# Mutating a minibinder against an HTH gntR-type domain-containing protein

The target is an HTH gntR-type domain-containing protein.

Target sequence: MWIPIQINENSAAPLYHQIESQLRSLIVSGQIAEGTLLPSIREFAGALNCSVITVRRVYQDLEAEGLLRTRQGTGTFVAKVGADERDEYRTAVVKEALEKAVDTGKSMQYGAEELKQLFLQVMQQKYNSNPDKEGTDE

Starting binder: SYSEEEIVAIMRYLLNYYFPEEDGTEYTDEEVRAFIRELRAYPPKLDPYELIRRLRAIYEALVQ

Predicted starting complex, target first:
Amino acid sequence: MWIPIQINENSAAPLYHQIESQLRSLIVSGQIAEGTLLPSIREFAGALNCSVITVRRVYQDLEAEGLLRTRQGTGTFVAKVGADERDEYRTAVVKEALEKAVDTGKSMQYGAEELKQLFLQVMQQKYNSNPDKEGTDE
Amino acid sequence: SYSEEEIVAIMRYLLNYYFPEEDGTEYTDEEVRAFIRELRAYPPKLDPYELIRRLRAIYEALVQ
């Protein structure tokens, strides 16, 4: 399937939410461009091996968020998002994830400095896995 | 107490009520059965207030 969505059968997150969050991220990041016609709910359900209703819910939720638009007789496509609006949305998505991580750290009794150091460690691990052309940057 | 066929019929009514397609196409029995199998494989993490709201809407539609 040309849309890269991974379903985790063991996840606590509901199936529609797994699909929805991944599709939202692809749209917001620009990996699926404005104006792209998405598969019908039946085509997408077949490709994901999930129910048509699950896809319909995903499309309905993303339409309510302004990320998709449906035209009767034509189908569902990615809506136009202004550059500033896209940047604000991208920042909000990342900020929400960071807030959740901070809440988790607080619940595990991490202090602020401890969390900061853990975050930097995670960033180094995630961004340092395959550095391009070692040592070319100052 | 409900047969499999009765469950499918109730669920089809509910799905066409809550998740209507814009062109008015109704879900087939096979599509409804696939959704039921999906719910059994991926049980929803319960939001009891949303579940109660949806069940009330079904009841009201059934009693007209």

Nothing here is measured in a lab: every structure and outcome is a computed prediction.

## Step 1: F19Y and D47E

The binder's loop residue Phe19 rests against target Arg57 and Gln60, while Asp47, in another loop, makes no lasting contact. Is the binder predicted to bind better with F19Y and D47E?

Result: Yes, better. This becomes the parent sequence, the design that further mutations build on. Tyr19 keeps the same partners and Glu47 has none, so the contacts don't explain the gain.

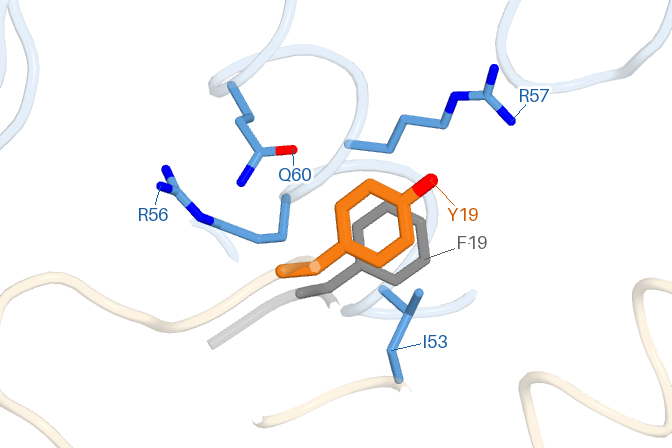
F19Y beside target Ile53, Arg56, Arg57 and Gln60, with the old side chain gray, the new one orange and target residues blue. Dashes in these pictures mark polar contacts in a single prediction; a bond that most other predictions lack is treated as absent in the text.

## Step 2: E38L

Glu38, on the binder's second helix, sits against target Leu15, Cys50 and Ser51, and hydrogen bonds to Thr54 and to Ser51's side chain and backbone. Tighter or looser predicted binding after E38L?

Result: Looser, so the parent sequence stays. The variant has no reliable placement on the target. Leucine's side chain cannot accept hydrogen bonds, which probably costs the binder an anchor.

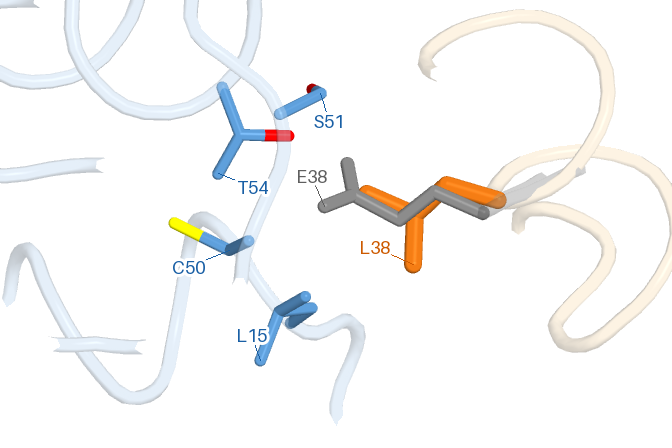
E38L overlaid on the parent's pose, near target Leu15, Cys50, Ser51 and Thr54.

## Step 3: E21I, E38F and P44L

In the binder's loops, Glu21 touches target Ile41 and forms a salt bridge with Arg42, while Pro44 grazes target Pro14. Glu38 bonds to target Ser51 and Thr54. Do E21I, E38F and P44L reduce the binder's modelled hold?

Result: Yes, greatly, and they are dropped. No dependable pose emerges. Stripping away both glutamates' polar interactions is a likely cause, though no single mutation can be blamed.

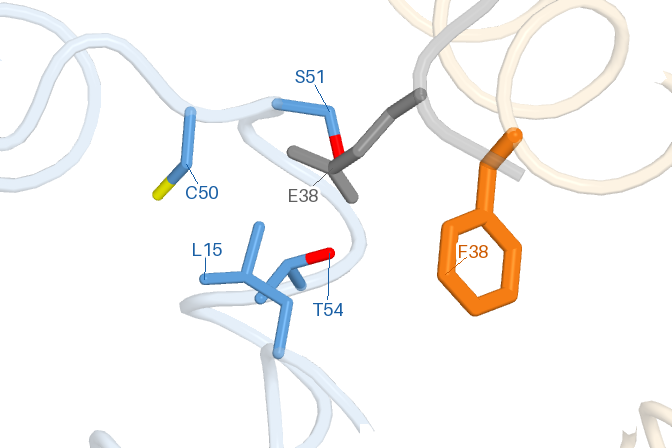
E38F overlaid on the parent's pose, near target Leu15, Cys50, Ser51 and Thr54.

## Step 4: Y13E and K45L

Tyr13, on the binder's first helix, has no regular target partner, and loop residue Lys45 only brushes target Ala12. Can the Y13E and K45L variant out-bind the parent sequence in the prediction?

Result: No, it roughly ties and is set aside. Neither new residue engages the target, but the binder shifts. Its Tyr19 trades target Arg57 and Gln60 for Ile53, and its Thr25 bonds to target Arg42. Gains and losses may cancel.

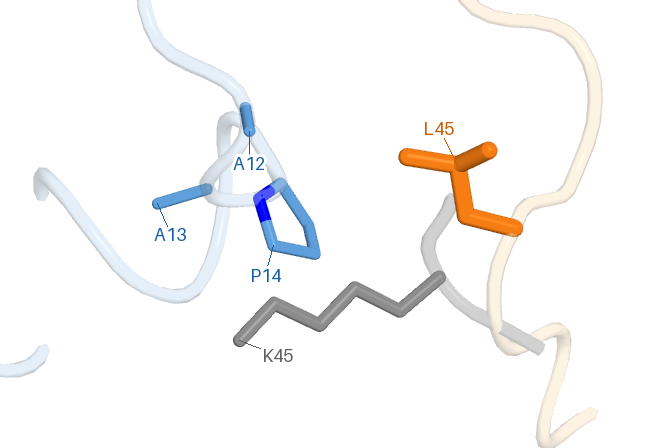
K45L beside target Ala12, Ala13 and Pro14.

## Step 5: P44G, K45L and Y49N

Binder loop residues Pro44 and Lys45 skim target Pro14 and Ala12 respectively, and Tyr49 makes no stable contact. Do P44G, K45L and Y49N strengthen predicted binding?

Result: Yes, by a lot, and all three join the parent sequence. Asn49 meets target Arg57, while Gly44 and Leu45 have no firm contacts. Binder Tyr19 now lies against target Ile53 and Arg56 and hydrogen bonds to Gln60. A more flexible loop may let the binder settle differently, but the credit belongs to the set.

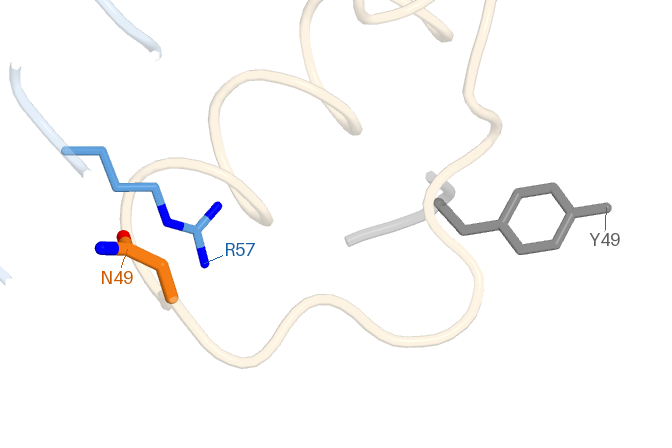
Y49N beside target Arg57, with the old binder overlaid on the new pose.

## Step 6: E26D, Y42L and A57R

In the binder's loops, Glu26 grazes target Arg42, and Tyr42 leans on target Pro14 and Leu15. Ala57, on the third helix, has no steady partner. Is the binder expected to bind better with E26D, Y42L and A57R?

Result: No, far worse, and the parent sequence stands. Asp26 makes a backbone hydrogen bond with target Arg42, but neither Leu42 nor the binder's Arg57 engages. The pose moves, separating binder Tyr19 from target Gln60 and breaking a salt bridge between binder Glu47 and target Arg57. These losses plausibly outweigh new bonds around target Arg42.

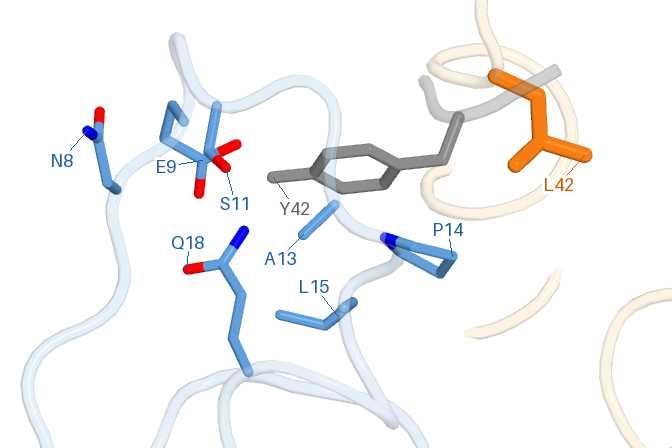
Y42L among target Asn8, Glu9, Ser11, Ala13, Pro14, Leu15 and Gln18.

## Step 7: E21W

Binder Glu21 now holds just its salt bridge to target Arg42. Tighter or looser modelled binding after E21W?

Result: Tighter, and Trp21 enters the parent sequence. It nestles against target Ile41, Arg42, Val52 and Arg56. Nearby, binder Thr25 and Glu26 gain hydrogen bonds to target Arg42, and binder Tyr27 reaches target Val52. Covering hydrophobic side chains and the arginines' long stems with a broad ring seems worth more than the charge pair.

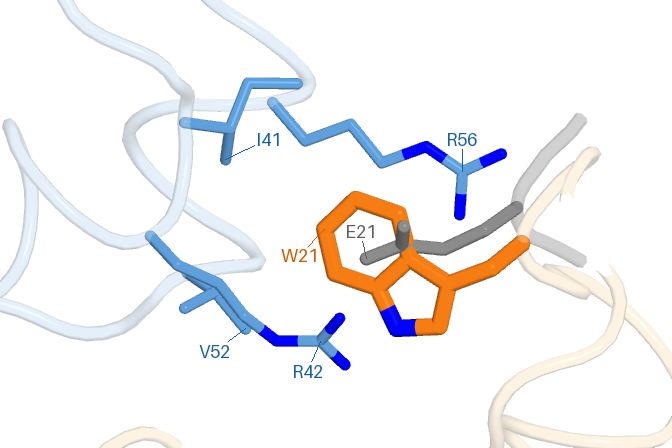
E21W among target Ile41, Arg42, Val52 and Arg56.

## Step 8: E38F and L46I

Binder Glu38 still bonds to target Ser51 and Thr54, whereas loop residue Leu46 has no lasting contact. Do E38F and L46I reduce the predicted hold?

Result: Yes, sharply, so neither is kept. Phe38 hardly reaches target Thr54, Ile46 finds no partner, and binder Trp21 loses target Arg56. As with E38L, the missing hydrogen bonds are the likeliest explanation.

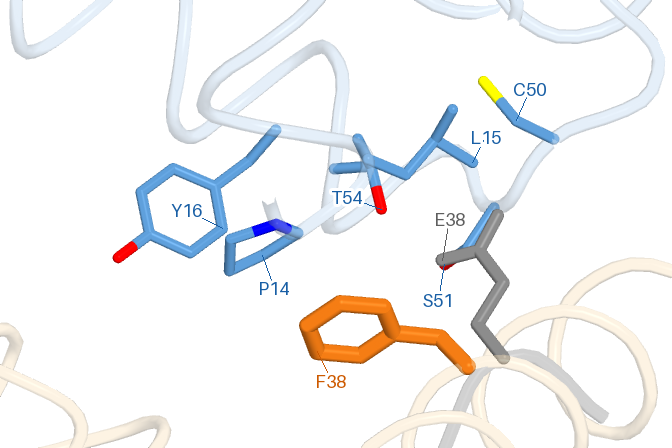
E38F near target Pro14, Leu15, Tyr16, Cys50, Ser51 and Thr54.

## Step 9: P20I and Y42F

Binder loop residue Pro20 has a backbone hydrogen bond with target Arg56, and Tyr42 now just brushes target Leu15. Can the P20I and Y42F variant be expected to out-bind the parent sequence?

Result: No, it falls short and is discarded. Ile20 preserves the backbone bond and Phe42 rests on target Pro14, so the contacts offer no clear reason. Losing proline's rigidity might contribute.

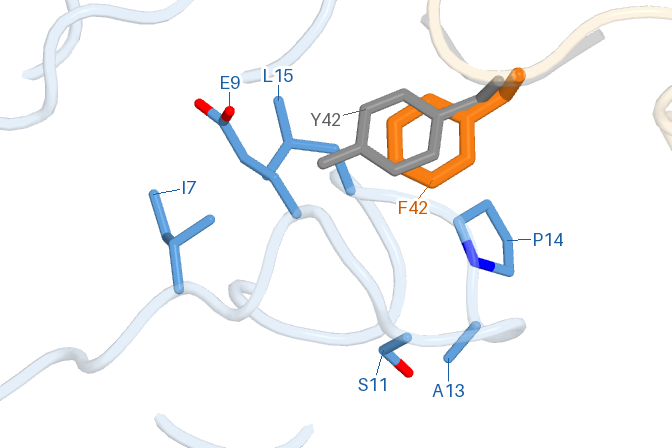
Y42F near target Ile7, Glu9, Ser11, Ala13, Pro14 and Leu15.

## Step 10: Y19L, Y27D and E38M

Binder Tyr19 engages target Arg56 and Gln60, loop residue Tyr27 contacts target Val52, Ile53 and Arg56, and Glu38 bonds to target Ser51 and Thr54. Do Y19L, Y27D and E38M strengthen computed binding?

Result: No, it gets much weaker, and none is retained. The binder adopts a different pose, with Leu19 by target Arg71 and Thr74, Asp27 paired with that same arginine, and Met38 on target Gly35 and Thr36. Presumably too little remains to secure the original arrangement.

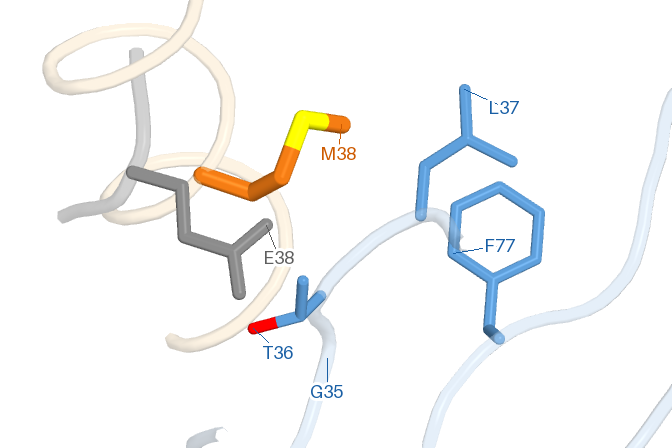
E38M near target Gly35, Thr36, Leu37 and Phe77, with the old binder overlaid on the new pose.

## Step 11: Y27L

Binder Tyr27 covers target Val52 and Ile53 while hydrogen bonding to Arg56. Does the modelled binder bind better with Y27L?

Result: No, far worse, so tyrosine stays. Leu27 only skims target Arg42 and Val52, and binder Tyr19 loses its grip on target Gln60. Hydrophobicity alone appears insufficient here, since leucine lacks both tyrosine's reach and its hydroxyl.

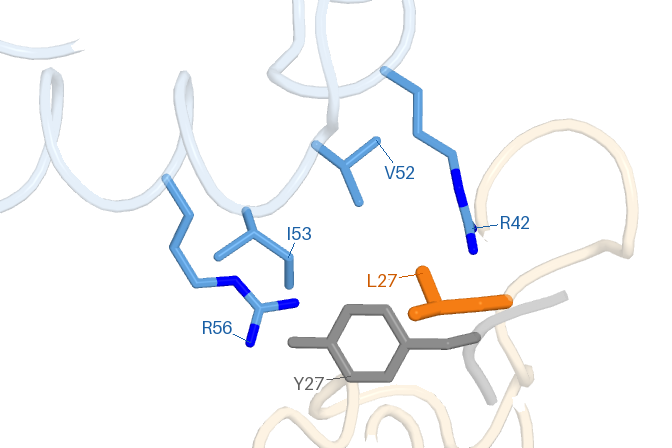
Y27L beside target Arg42, Val52, Ile53 and Arg56.

## Step 12: Y19F and E22Q

Binder Tyr19 lies against target Arg56 and Gln60, hydrogen bonding with both, and loop residue Glu22 grazes target Gln72. Tighter or looser predicted binding after Y19F and E22Q?

Result: Much looser, and both are dropped. Gln22 still grazes target Gln72. Phe19 touches target Ile53 and Arg56 and keeps the backbone bond to the latter, but leaves Gln60. The lost hydroxyl is the main suspect, although removing Glu22's charge could also matter.

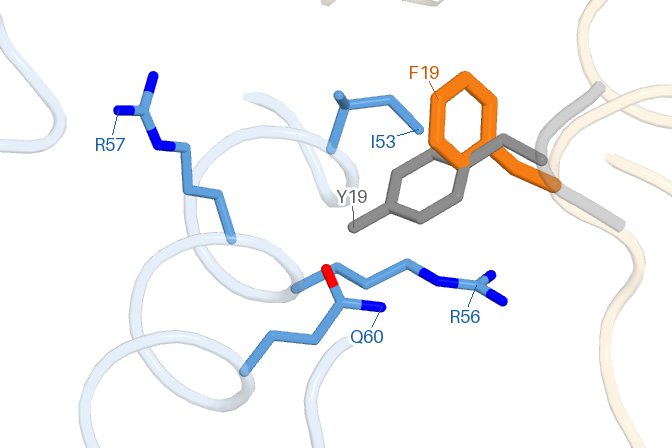
Y19F beside target Ile53, Arg56, Arg57 and Gln60.

## Step 13: Y19L and W21E

Binder Tyr19 spans target Arg56 and Gln60, and Trp21 covers target Ile41, Arg42, Val52 and Arg56. Do Y19L and W21E reduce the computed hold?

Result: Yes, substantially, leaving the parent sequence unchanged. Leu19 retains only the backbone bond to target Arg56. Glu21 forms salt bridges with target Arg42 and Arg56, which apparently cannot make up for two missing aromatic side chains.

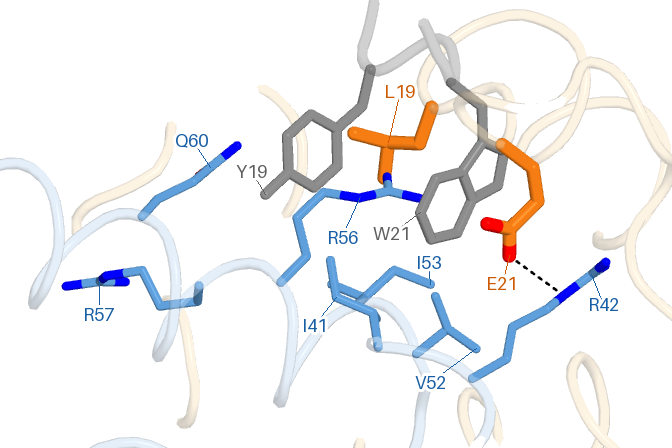
W21E and Y19L among target Ile41, Arg42, Val52, Ile53, Arg56, Arg57 and Gln60.

## Step 14: W21E and E47D

Binder Trp21 occupies the patch around target Ile41 and Val52, and Glu47 pairs with target Arg57. Can the W21E and E47D variant out-bind the parent sequence, as modelled?

Result: No, it falls far short and is set aside. Glu21 offers only a salt bridge to target Arg42, and Asp47 loses its partner, perhaps because it is shorter. Binder Tyr19 also leaves target Gln60. These losses probably add up.

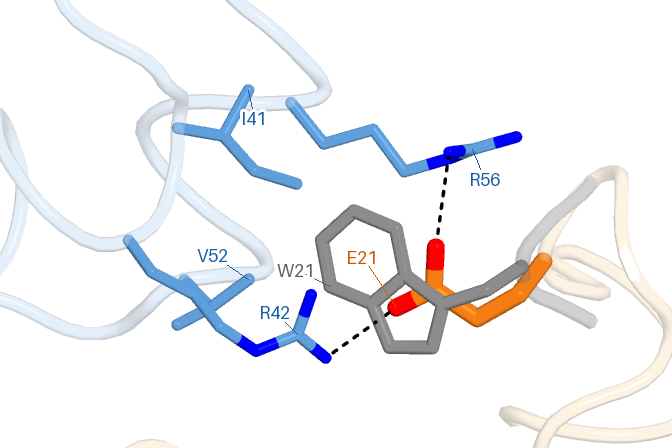
W21E among target Ile41, Arg42, Val52 and Arg56.

## Step 15: Y19L, W21E and L45K

Binder Tyr19 and Trp21 both lean on target Arg56 and its neighbors, and Leu45 now rests on target Pro14. Do Y19L, W21E and L45K strengthen predicted binding?

Result: No, it becomes far weaker, and none carries forward. Leu19 touches target Ile53, Glu21 pairs with target Arg42 and Arg56, and Lys45 disengages. Binder Pro20 and Glu26 lose their backbone bonds to the target, suggesting a less well seated loop.

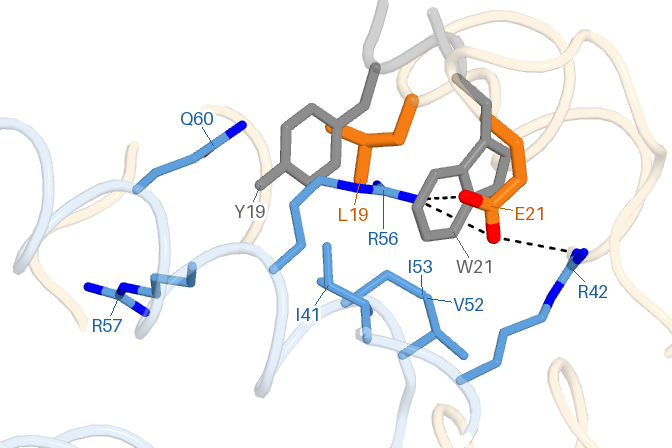
W21E and Y19L near target Ile41, Arg42, Val52, Ile53, Arg56, Arg57 and Gln60.

## Step 16: E22D

Binder Glu22 makes only glancing contact with target Gln72. Is the binder predicted to bind better with E22D?

Result: No, about the same, so the parent sequence stays. Asp22 keeps the charge but has no steady partner, implying that the contact contributes little.

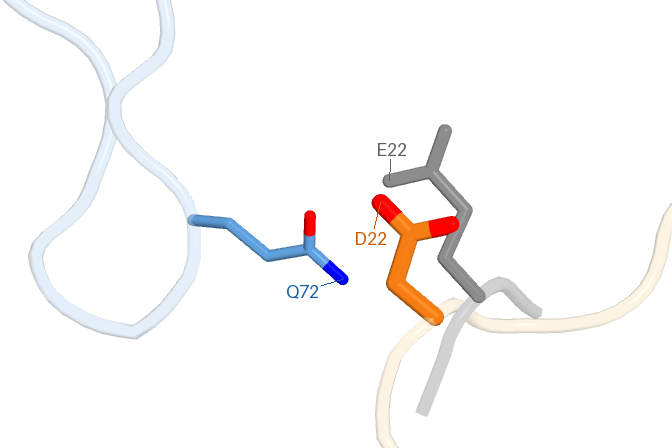
E22D beside target Gln72.

## The best design

The design from step 7 is the best overall. It carries F19Y, E21W, P44G, K45L, D47E and Y49N, has a confidently modelled interface, and is predicted to bind far better than the start.

Final sequence: SYSEEEIVAIMRYLLNYYYPWEDGTEYTDEEVRAFIRELRAYPGLLEPNELIRRLRAIYEALVQ

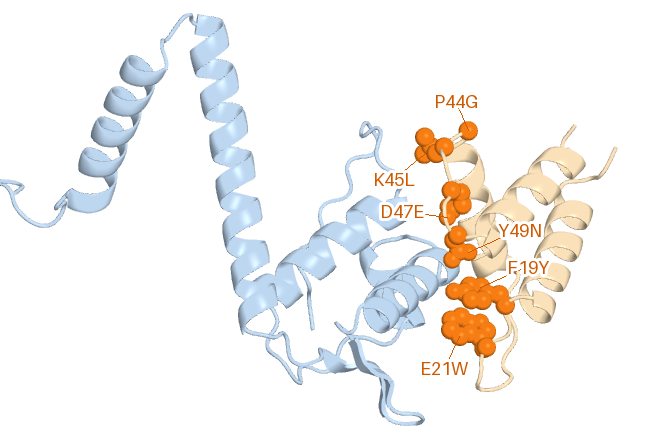
The final complex, with the target pale blue, the binder pale orange and mutated side chains as orange spheres.

## What this target wants from a binder

The predictions favor an aromatic-rich binder loop: Trp21 over target Ile41, Arg42, Val52 and Arg56, Tyr27 across target Val52 and Ile53 with a bond to Arg56, and Tyr19 bonded to target Gln60. They also favor glutamate at binder position 38, hydrogen bonding to target Ser51 and Thr54.

Around this core, binder Glu31 and Glu47 pair with target Arg42 and Arg57 respectively, and binder Leu15 and Phe35 cover target Ile53, though none is tested alone. Binder Gly44, Leu45 and Asn49 are favored as a group.

The predictions argue against hydrophobic residues at binder position 38, leucine at 27, and trading Trp21 for a salt bridge. Every variant that replaces Tyr19 also fares badly, although always alongside other mutations.